How an antibody Fv meets the metal-binding loop of a bacterial HMA domain

The target is a bacterial protein containing a heavy-metal-associated (HMA) domain, a small fold that typically holds a metal ion with a pair of cysteines in a loop. The chain modelled here may be only one domain of a larger protein.

Target sequence: MTKYTLVVDGMMCGMCESHVNDAVRKAFPVKKVTSSHSRKQTVVVAEEPIDEARLRQVIDATGYTVQSVSCEPYEKKGLFSWGK

The binder is an antibody Fv, a heavy-chain variable domain (HC) paired with a light-chain variable domain (LC). Residues are numbered sequentially along each chain as shown, not by an antibody numbering scheme.

Starting design: VH: EVQLVESGGGVVQPGRSLRLSCAASEFSERVPGMHWVRQAPGKGLEWVALIFPRDGVKYYADSVKGRFTISRDNSKNTLYLQMNSLRAEDTAVYYCARIYSPDSSSNYYAIVWGQGTTVTVSS VL: EIVMTQSPAFMSATPGDKVNISCKASQDIGADLNWYQQKPGEAAIFIIQEASILQPGISPRFSGSGYGTDFTLTINNIESEDAAYYFCLQLKSFPLTFGGGTKVEIK

Nobody has measured binding here: the structures, and every effect described below, come from computational prediction.

The site centers on the target's cysteine loop and the helix that follows it, from Gly10 to Asp22, with His37 and the stretch from Ala61 to Tyr64 at its edges. Target Met15 is the hub. In the starting design it is touched by HC His35 and Phe52 and by LC Leu91, Phe94 and Leu96, while HC Tyr109 covers target Met12. Polar contacts surround this greasy center. HC Asp55 hydrogen-bonds to target His19, HC Tyr59 to target Asp22, and LC Glu50 to target His37. LC Asp32 hydrogen-bonds to the backbone of target Gly14, although it also lies near target Glu17, which carries the same negative charge. HC Arg54 rests against target Thr62 and Gly63. This design is the first template; each variant is compared with the template of the moment, which changes only when a variant is predicted to bind more tightly.

The first variant carries HC Ala110Val, in CDR-H3. It is predicted to bind about as tightly as the template, which stays in place. Neither alanine nor valine reaches the target, so a slightly larger nonpolar side chain here probably has little to act on.

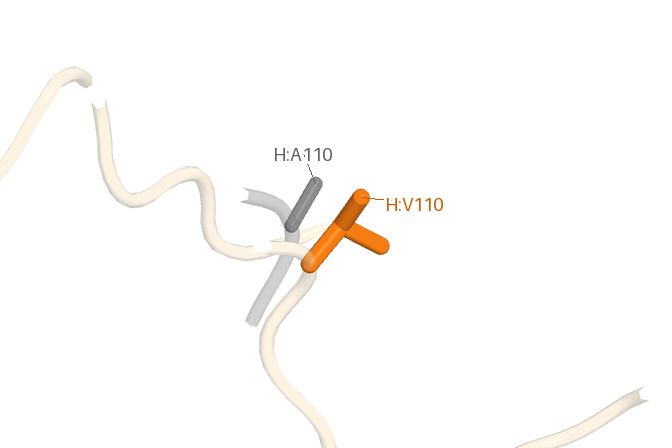
HC Ala110Val, with the old side chain in gray, the new one in orange and the target in blue; no target residue is close enough to be drawn. Each close-up shows one of several predicted models, with close polar atoms joined by dashes; the text goes by what most predictions agree on, which may be fewer bonds.

Next comes LC Leu91Phe, in CDR-L3. This variant is predicted to bind more weakly, and the template is kept. Leu91 touches target Met15 and pairs with it backbone to backbone. Phe91 still reaches Met15, and Gly14 too, but its backbone now hydrogen-bonds to target Ser18 and the whole binder shifts. HC Arg54, Asp55 and Val57 lose contacts with target Thr62 and His19. The larger aromatic ring is probably too bulky for the original arrangement.

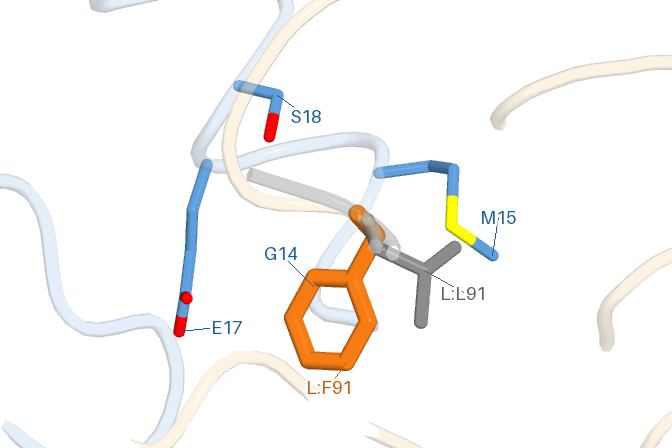
LC Leu91Phe, with the old binder laid onto the new pose, near target Gly14, Met15, Glu17 and Ser18.

HC Ile99Leu, in CDR-H3, brings no clear predicted change, so the template stands. Ile99 only grazes target Met15, and Leu99 does not hold even that. Around it, HC Tyr100 picks up Met15 and Cys16, while HC Phe52 lets go of Met15 and HC Tyr109 of Met12. The two side chains are equally greasy and alike in size, which may be why the net effect is so small.

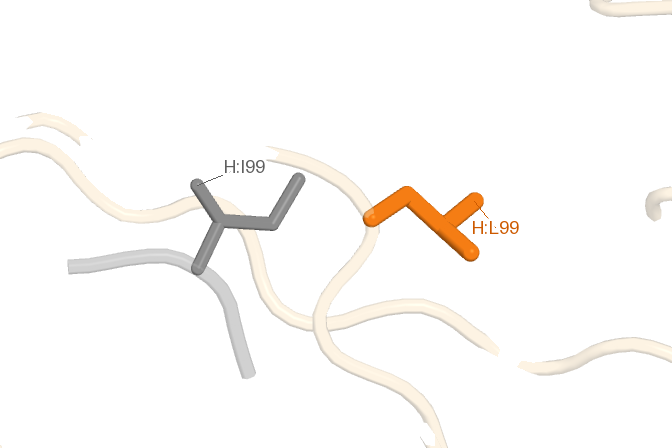
HC Ile99Leu, with the old binder laid onto the new pose; no target residue is close enough to be drawn.

LC Leu96Ala trims a CDR-L3 side chain that sits against target Met15. A loss is predicted, and the template does not change. Ala96 still touches Met15, but with much less surface. HC Phe52 also gives up Met15, and HC Asp55 and Val57 give up His19; new contacts from HC Pro32 to Met12 and LC Leu91 to Cys13 do not make up for it. The likely reason is lost nonpolar contact at the hub.

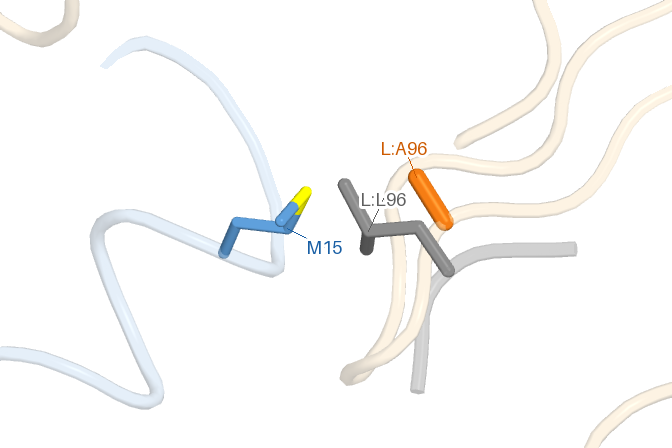
LC Leu96Ala beside target Met15.

HC Ser28Thr, in CDR-H1, leaves predicted binding essentially where it was, and the template remains. Serine and threonine are both small and carry a hydroxyl, and neither touches the target at this position, so a near-neutral result is unsurprising.

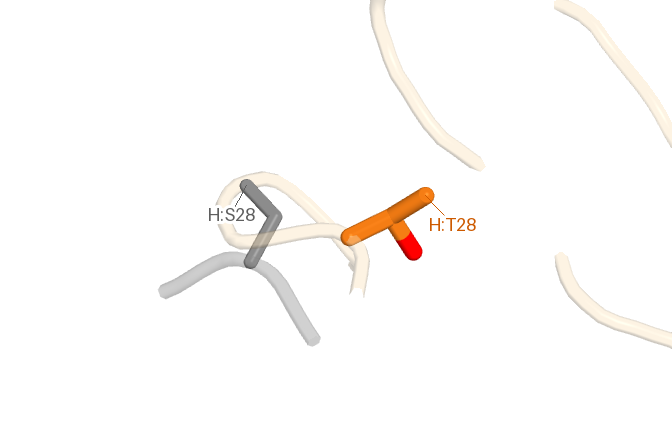
HC Ser28Thr; no target residue is close enough to be drawn.

The following variant joins two mutations, HC Asn107Trp + LC Leu96Phe. It is predicted to bind more weakly than the template, which is retained. Asn107 makes only a glancing contact with target Met12, and Trp107 makes none. Phe96 stays on Met15, as Leu96 did, yet HC His35 loses Met15 and HC Asp55 and Val57 lose His19. Two bulky aromatic rings arrive at once, and crowding may be to blame, but the pair cannot show which one does the harm.

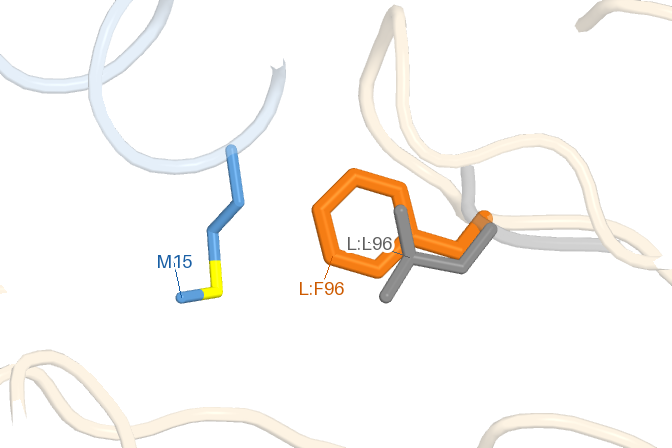
LC Leu96Phe, from the variant that also carries HC Asn107Trp, beside target Met15.

HC Arg54Val changes the tip of CDR-H2. The variant is predicted to bind more tightly and becomes the new template. Val54 keeps the contacts Arg54 had with target Thr62 and Gly63, and the only listed loss is HC Val57 against His19. Arginine's positive charge has no opposite charge among its contacts here, so a compact nonpolar side chain plausibly suits this uncharged patch better.

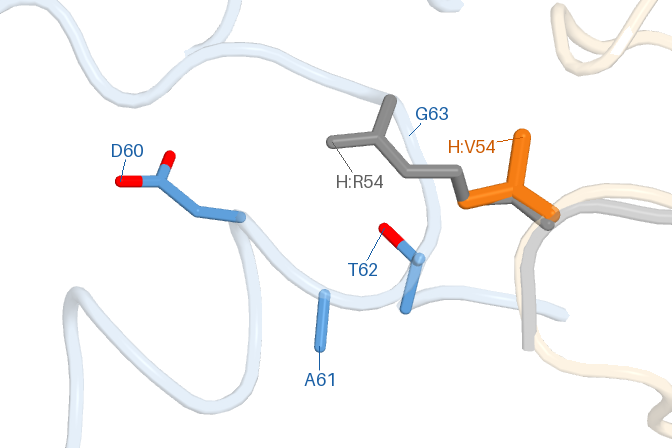
HC Arg54Val near target Asp60, Ala61, Thr62 and Gly63.

Right beside it, HC Asp55Val is tried on the updated template. Predicted binding weakens, and the template holds. Asp55 hydrogen-bonds to target His19 and also touches Thr62. Val55 cannot make that bond; it settles against Ala23, Ala61 and Thr62, its backbone hydrogen-bonds to Lys26, and the binder shifts. HC His35 loses Met15, and HC Val54 trades Thr62 and Gly63 for Ala61. The missing polar partner for His19 is the likeliest cause.

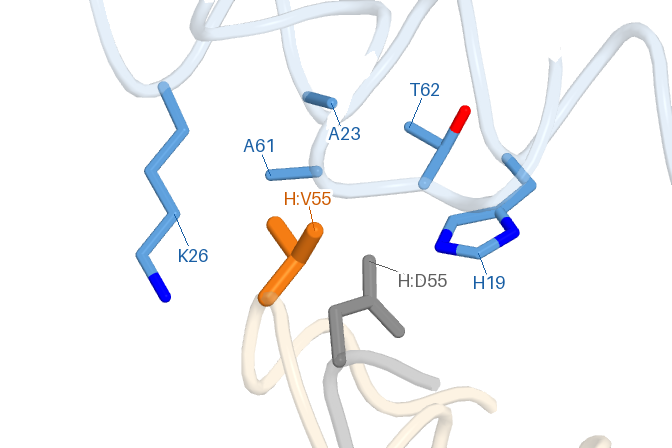
HC Asp55Val near target His19, Ala23, Lys26, Ala61 and Thr62.

HC Pro32Tyr + LC Leu96Ile alters both chains together. The variant is predicted to be on a par with the template, which is not replaced. Tyr32 lies against target Met12 just as Pro32 does, and Ile96 stays on Met15 just as Leu96 does. HC Val57 regains His19, while HC His35 and LC Leu91 lose Met15. Leucine and isoleucine are close in size and polarity, which fits a mild effect, though a small gain from one mutation could be hiding a small loss from the other.

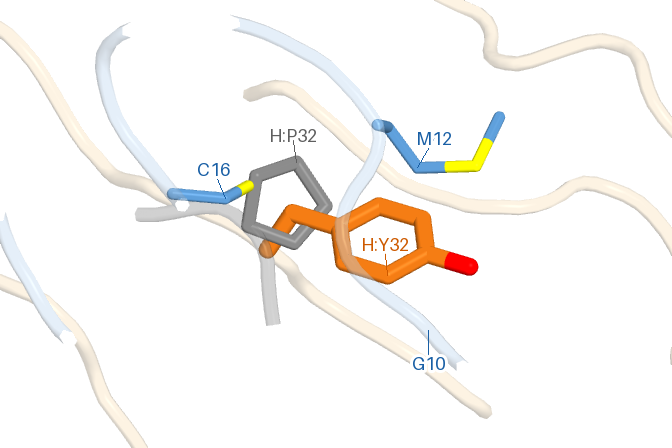
HC Pro32Tyr, from the variant that also carries LC Leu96Ile, near target Gly10, Met12 and Cys16.

HC Tyr59His, in CDR-H2, has little predicted effect either way, and the template carries on. Tyr59 hydrogen-bonds to target Asp22; His59 makes no lasting contact with the target at all. In these predictions, then, that hydrogen bond seems to contribute little, perhaps because it lies at the rim of the site, where water can compete for the same groups.

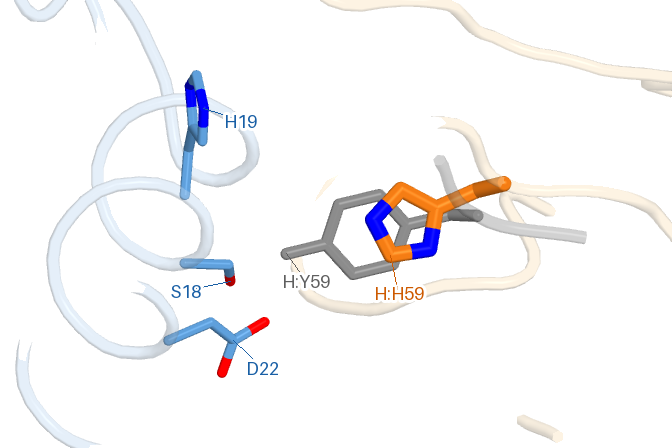
HC Tyr59His near target Ser18, His19 and Asp22.

LC Leu96Arg places a long, charged side chain at the Met15 hub. The predicted loss is large, and the template stays. Arg96 remains in contact with Met15, and HC Pro32 even gains Cys16, so a list of contacts alone would miss the problem. The probable cause is a positive charge pressed against a nonpolar side chain, with no listed partner to balance it.

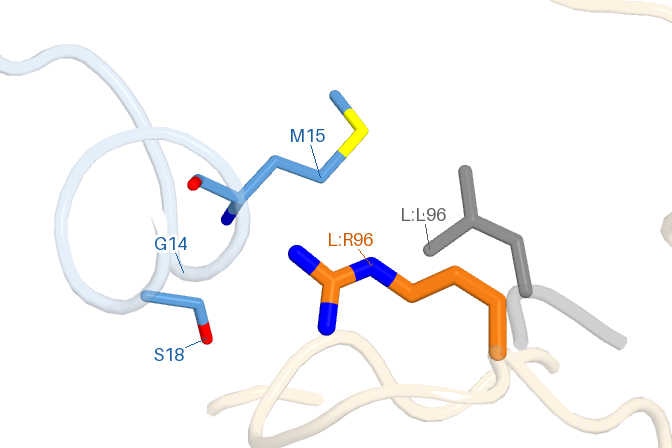
LC Leu96Arg near target Gly14, Met15 and Ser18.

HC Ile99Thr + Ser104Pro changes two places in CDR-H3. Predicted binding is much the same, and the template is kept. Ile99 only skims target Met15, and Thr99 loses that; residue 104 is clear of the target before and after. Together with the result for Ile99Leu, this suggests that HC position 99 has little direct influence, although offsetting effects within the pair cannot be excluded.

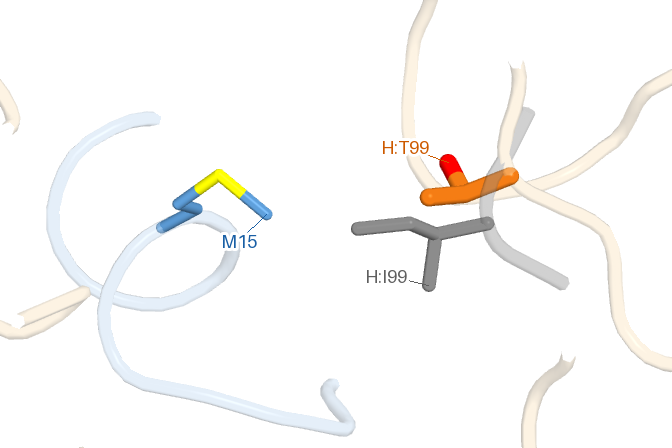
HC Ile99Thr, from the variant that also carries HC Ser104Pro, near target Met15.

HC Gly33Phe + Ala110Ser pairs a mutation in CDR-H1 with one in CDR-H3. This variant is predicted to bind more tightly, and it takes over as the template. Gly33 has no side chain to offer the target, whereas Phe33 lies against Cys13, Met15 and Cys16. HC Val57 also regains His19, while HC His35 gives up Met15. Residue 110 touches nothing on the target as alanine or as serine. The new aromatic surface over the cysteine loop is the likelier source of the gain, but the two mutations were not separated.

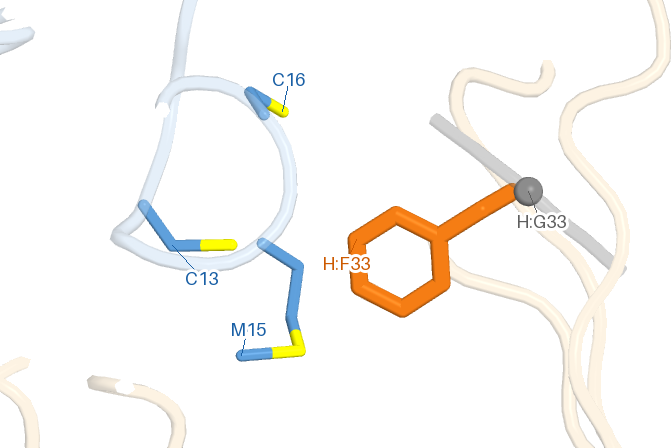
HC Gly33Phe, from the variant that also carries HC Ala110Ser, near target Cys13, Met15 and Cys16.

HC Pro32Leu, next door in CDR-H1, is tested on that template. A further gain is predicted, and this variant becomes the template in turn. Leu32 touches target Met12, as Pro32 did, and HC Pro102 now joins it there. In exchange, HC Phe33 loses Cys16 and HC Asp55 loses Thr62. Tyr32, tried earlier alongside another mutation, also met Met12 without a predicted gain, so contact by itself is not the explanation; leucine's fully nonpolar, flexible side chain may simply suit methionine better.

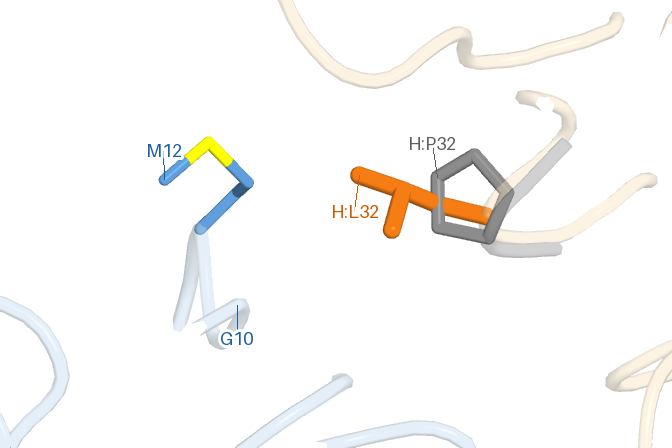
HC Pro32Leu near target Gly10 and Met12.

HC Tyr59Asn + Tyr109Ile removes two tyrosines. The variant is predicted to bind much more weakly, and the template is unchanged. Asn59 loses the hydrogen bond to target Asp22, while Ile109 still touches Met12. HC Pro102 drops away from Met12, HC Val57 from His19 and LC Leu91 from Cys13. Tyr59His lost the same hydrogen bond at little predicted cost, so suspicion falls on the missing aromatic ring at 109, but no variant tests that mutation alone.

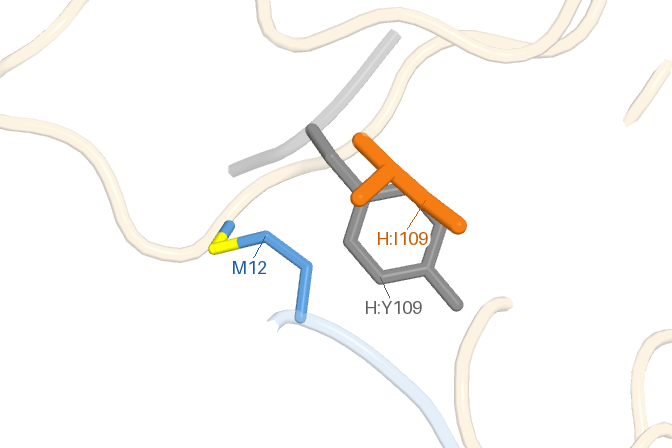
HC Tyr109Ile, from the variant that also carries HC Tyr59Asn, near target Met12.

HC Val57Ala shortens a CDR-H2 side chain that leans on target His19. Predicted binding hardly moves, and the template is left as it is. Ala57 keeps only a faint touch on His19. The contact also comes and goes in other variants, including some predicted to bind more tightly, so it is probably a minor one.

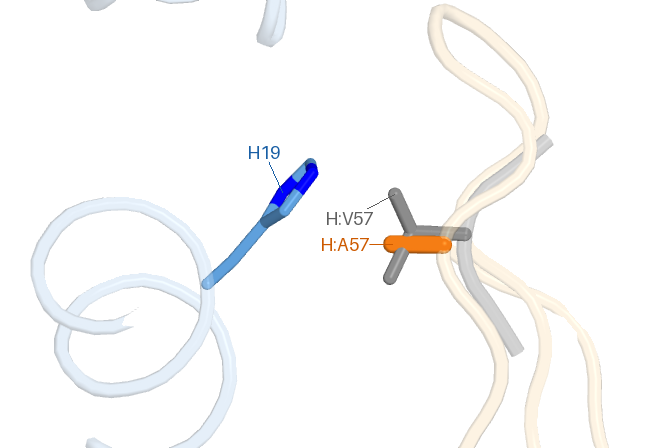
HC Val57Ala near target His19.

HC Val54Gly returns to the tip of CDR-H2. It is predicted to bind more weakly than the template, which remains. Val54 sits on target Thr62 and Gly63; Gly54, lacking a side chain, just brushes Ala61 and Thr62, and HC Pro102 loses Met12. Arginine was also predicted to be inferior to valine here, so the patch seems to want a side chain that is nonpolar but not absent.

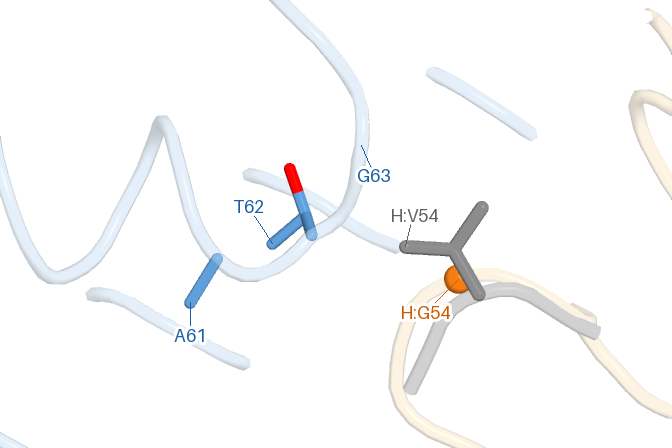
HC Val54Gly near target Ala61, Thr62 and Gly63.

HC Phe52Leu swaps an aromatic ring for a smaller side chain in CDR-H2. A large loss is predicted, and the template survives. Phe52 bridges target Met15 and His19; Leu52 keeps His19 but lets go of Met15. LC Leu91 also loses Cys13 and its backbone pairing with Gly14, and new contacts from HC Phe33 to Cys16 and from the LC Lys92 backbone to Ser18 do not compensate. Leucine is probably too small to span both residues.

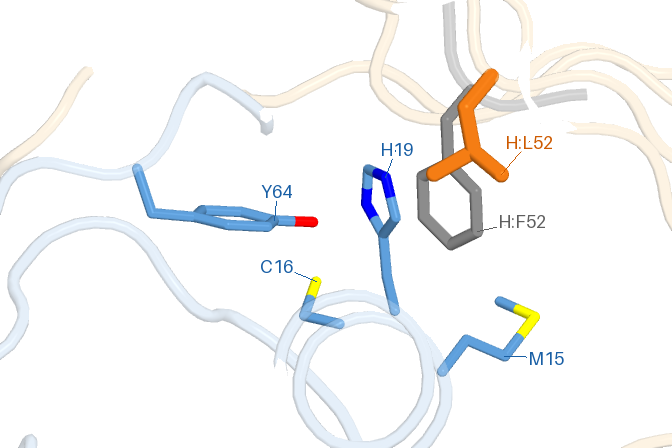
HC Phe52Leu near target Met15, Cys16, His19 and Tyr64.

The overall best is therefore the template that carries HC Arg54Val, Gly33Phe, Ala110Ser and Pro32Leu. It is predicted to bind far more tightly than the starting design, and its modelled interface is a confident one.

Final design: VH: EVQLVESGGGVVQPGRSLRLSCAASEFSERVLFMHWVRQAPGKGLEWVALIFPVDGVKYYADSVKGRFTISRDNSKNTLYLQMNSLRAEDTAVYYCARIYSPDSSSNYYSIVWGQGTTVTVSS VL: EIVMTQSPAFMSATPGDKVNISCKASQDIGADLNWYQQKPGEAAIFIIQEASILQPGISPRFSGSGYGTDFTLTINNIESEDAAYYFCLQLKSFPLTFGGGTKVEIK

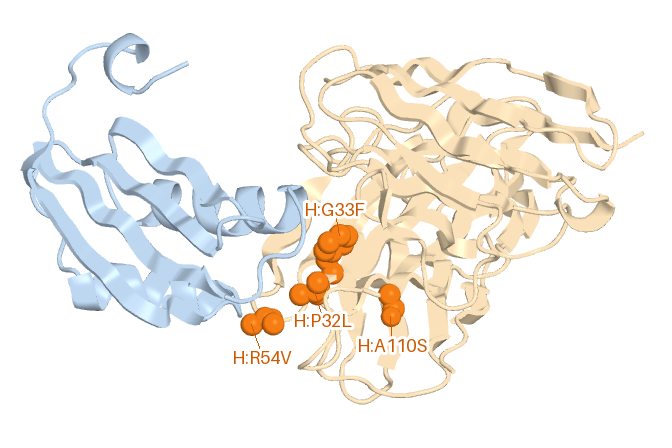
The whole final complex, with the target in pale blue, the binder in pale orange and the side chains that differ from the start as orange spheres.

What this target wants, as far as the predictions go, is a greasy, well-fitted cover over Met12, Cys13 and Met15, held in register by a few polar contacts at its edge. HC position 52 favors phenylalanine, which reaches both Met15 and His19. LC position 96 favors a mid-sized aliphatic side chain: alanine is predicted to be too small, arginine's charge is strongly disfavored, and phenylalanine did poorly in a pair. LC position 91 favors leucine over phenylalanine. HC position 32 favors leucine against Met12, and HC position 33 appears to favor phenylalanine, though that mutation was only tried together with Ala110Ser. Tyrosine at HC 109 looks worth keeping, with the same kind of doubt.

At the edge, the predictions favor aspartate at HC 55, facing His19, and a compact nonpolar residue such as valine at HC 54, facing Thr62 and Gly63. HC positions 28, 57 and 99 tolerate the modest changes tried, and HC 59 tolerates histidine, so these are less promising places to look for gains. The things to avoid are an unpaired charge against Met15, cavities left by undersized side chains at the central positions, and bulk that pushes the binder out of its pose. A last caution is that keeping a contact is not the same as keeping its value: arginine at LC 96 still touches Met15, yet it brings one of the largest predicted losses.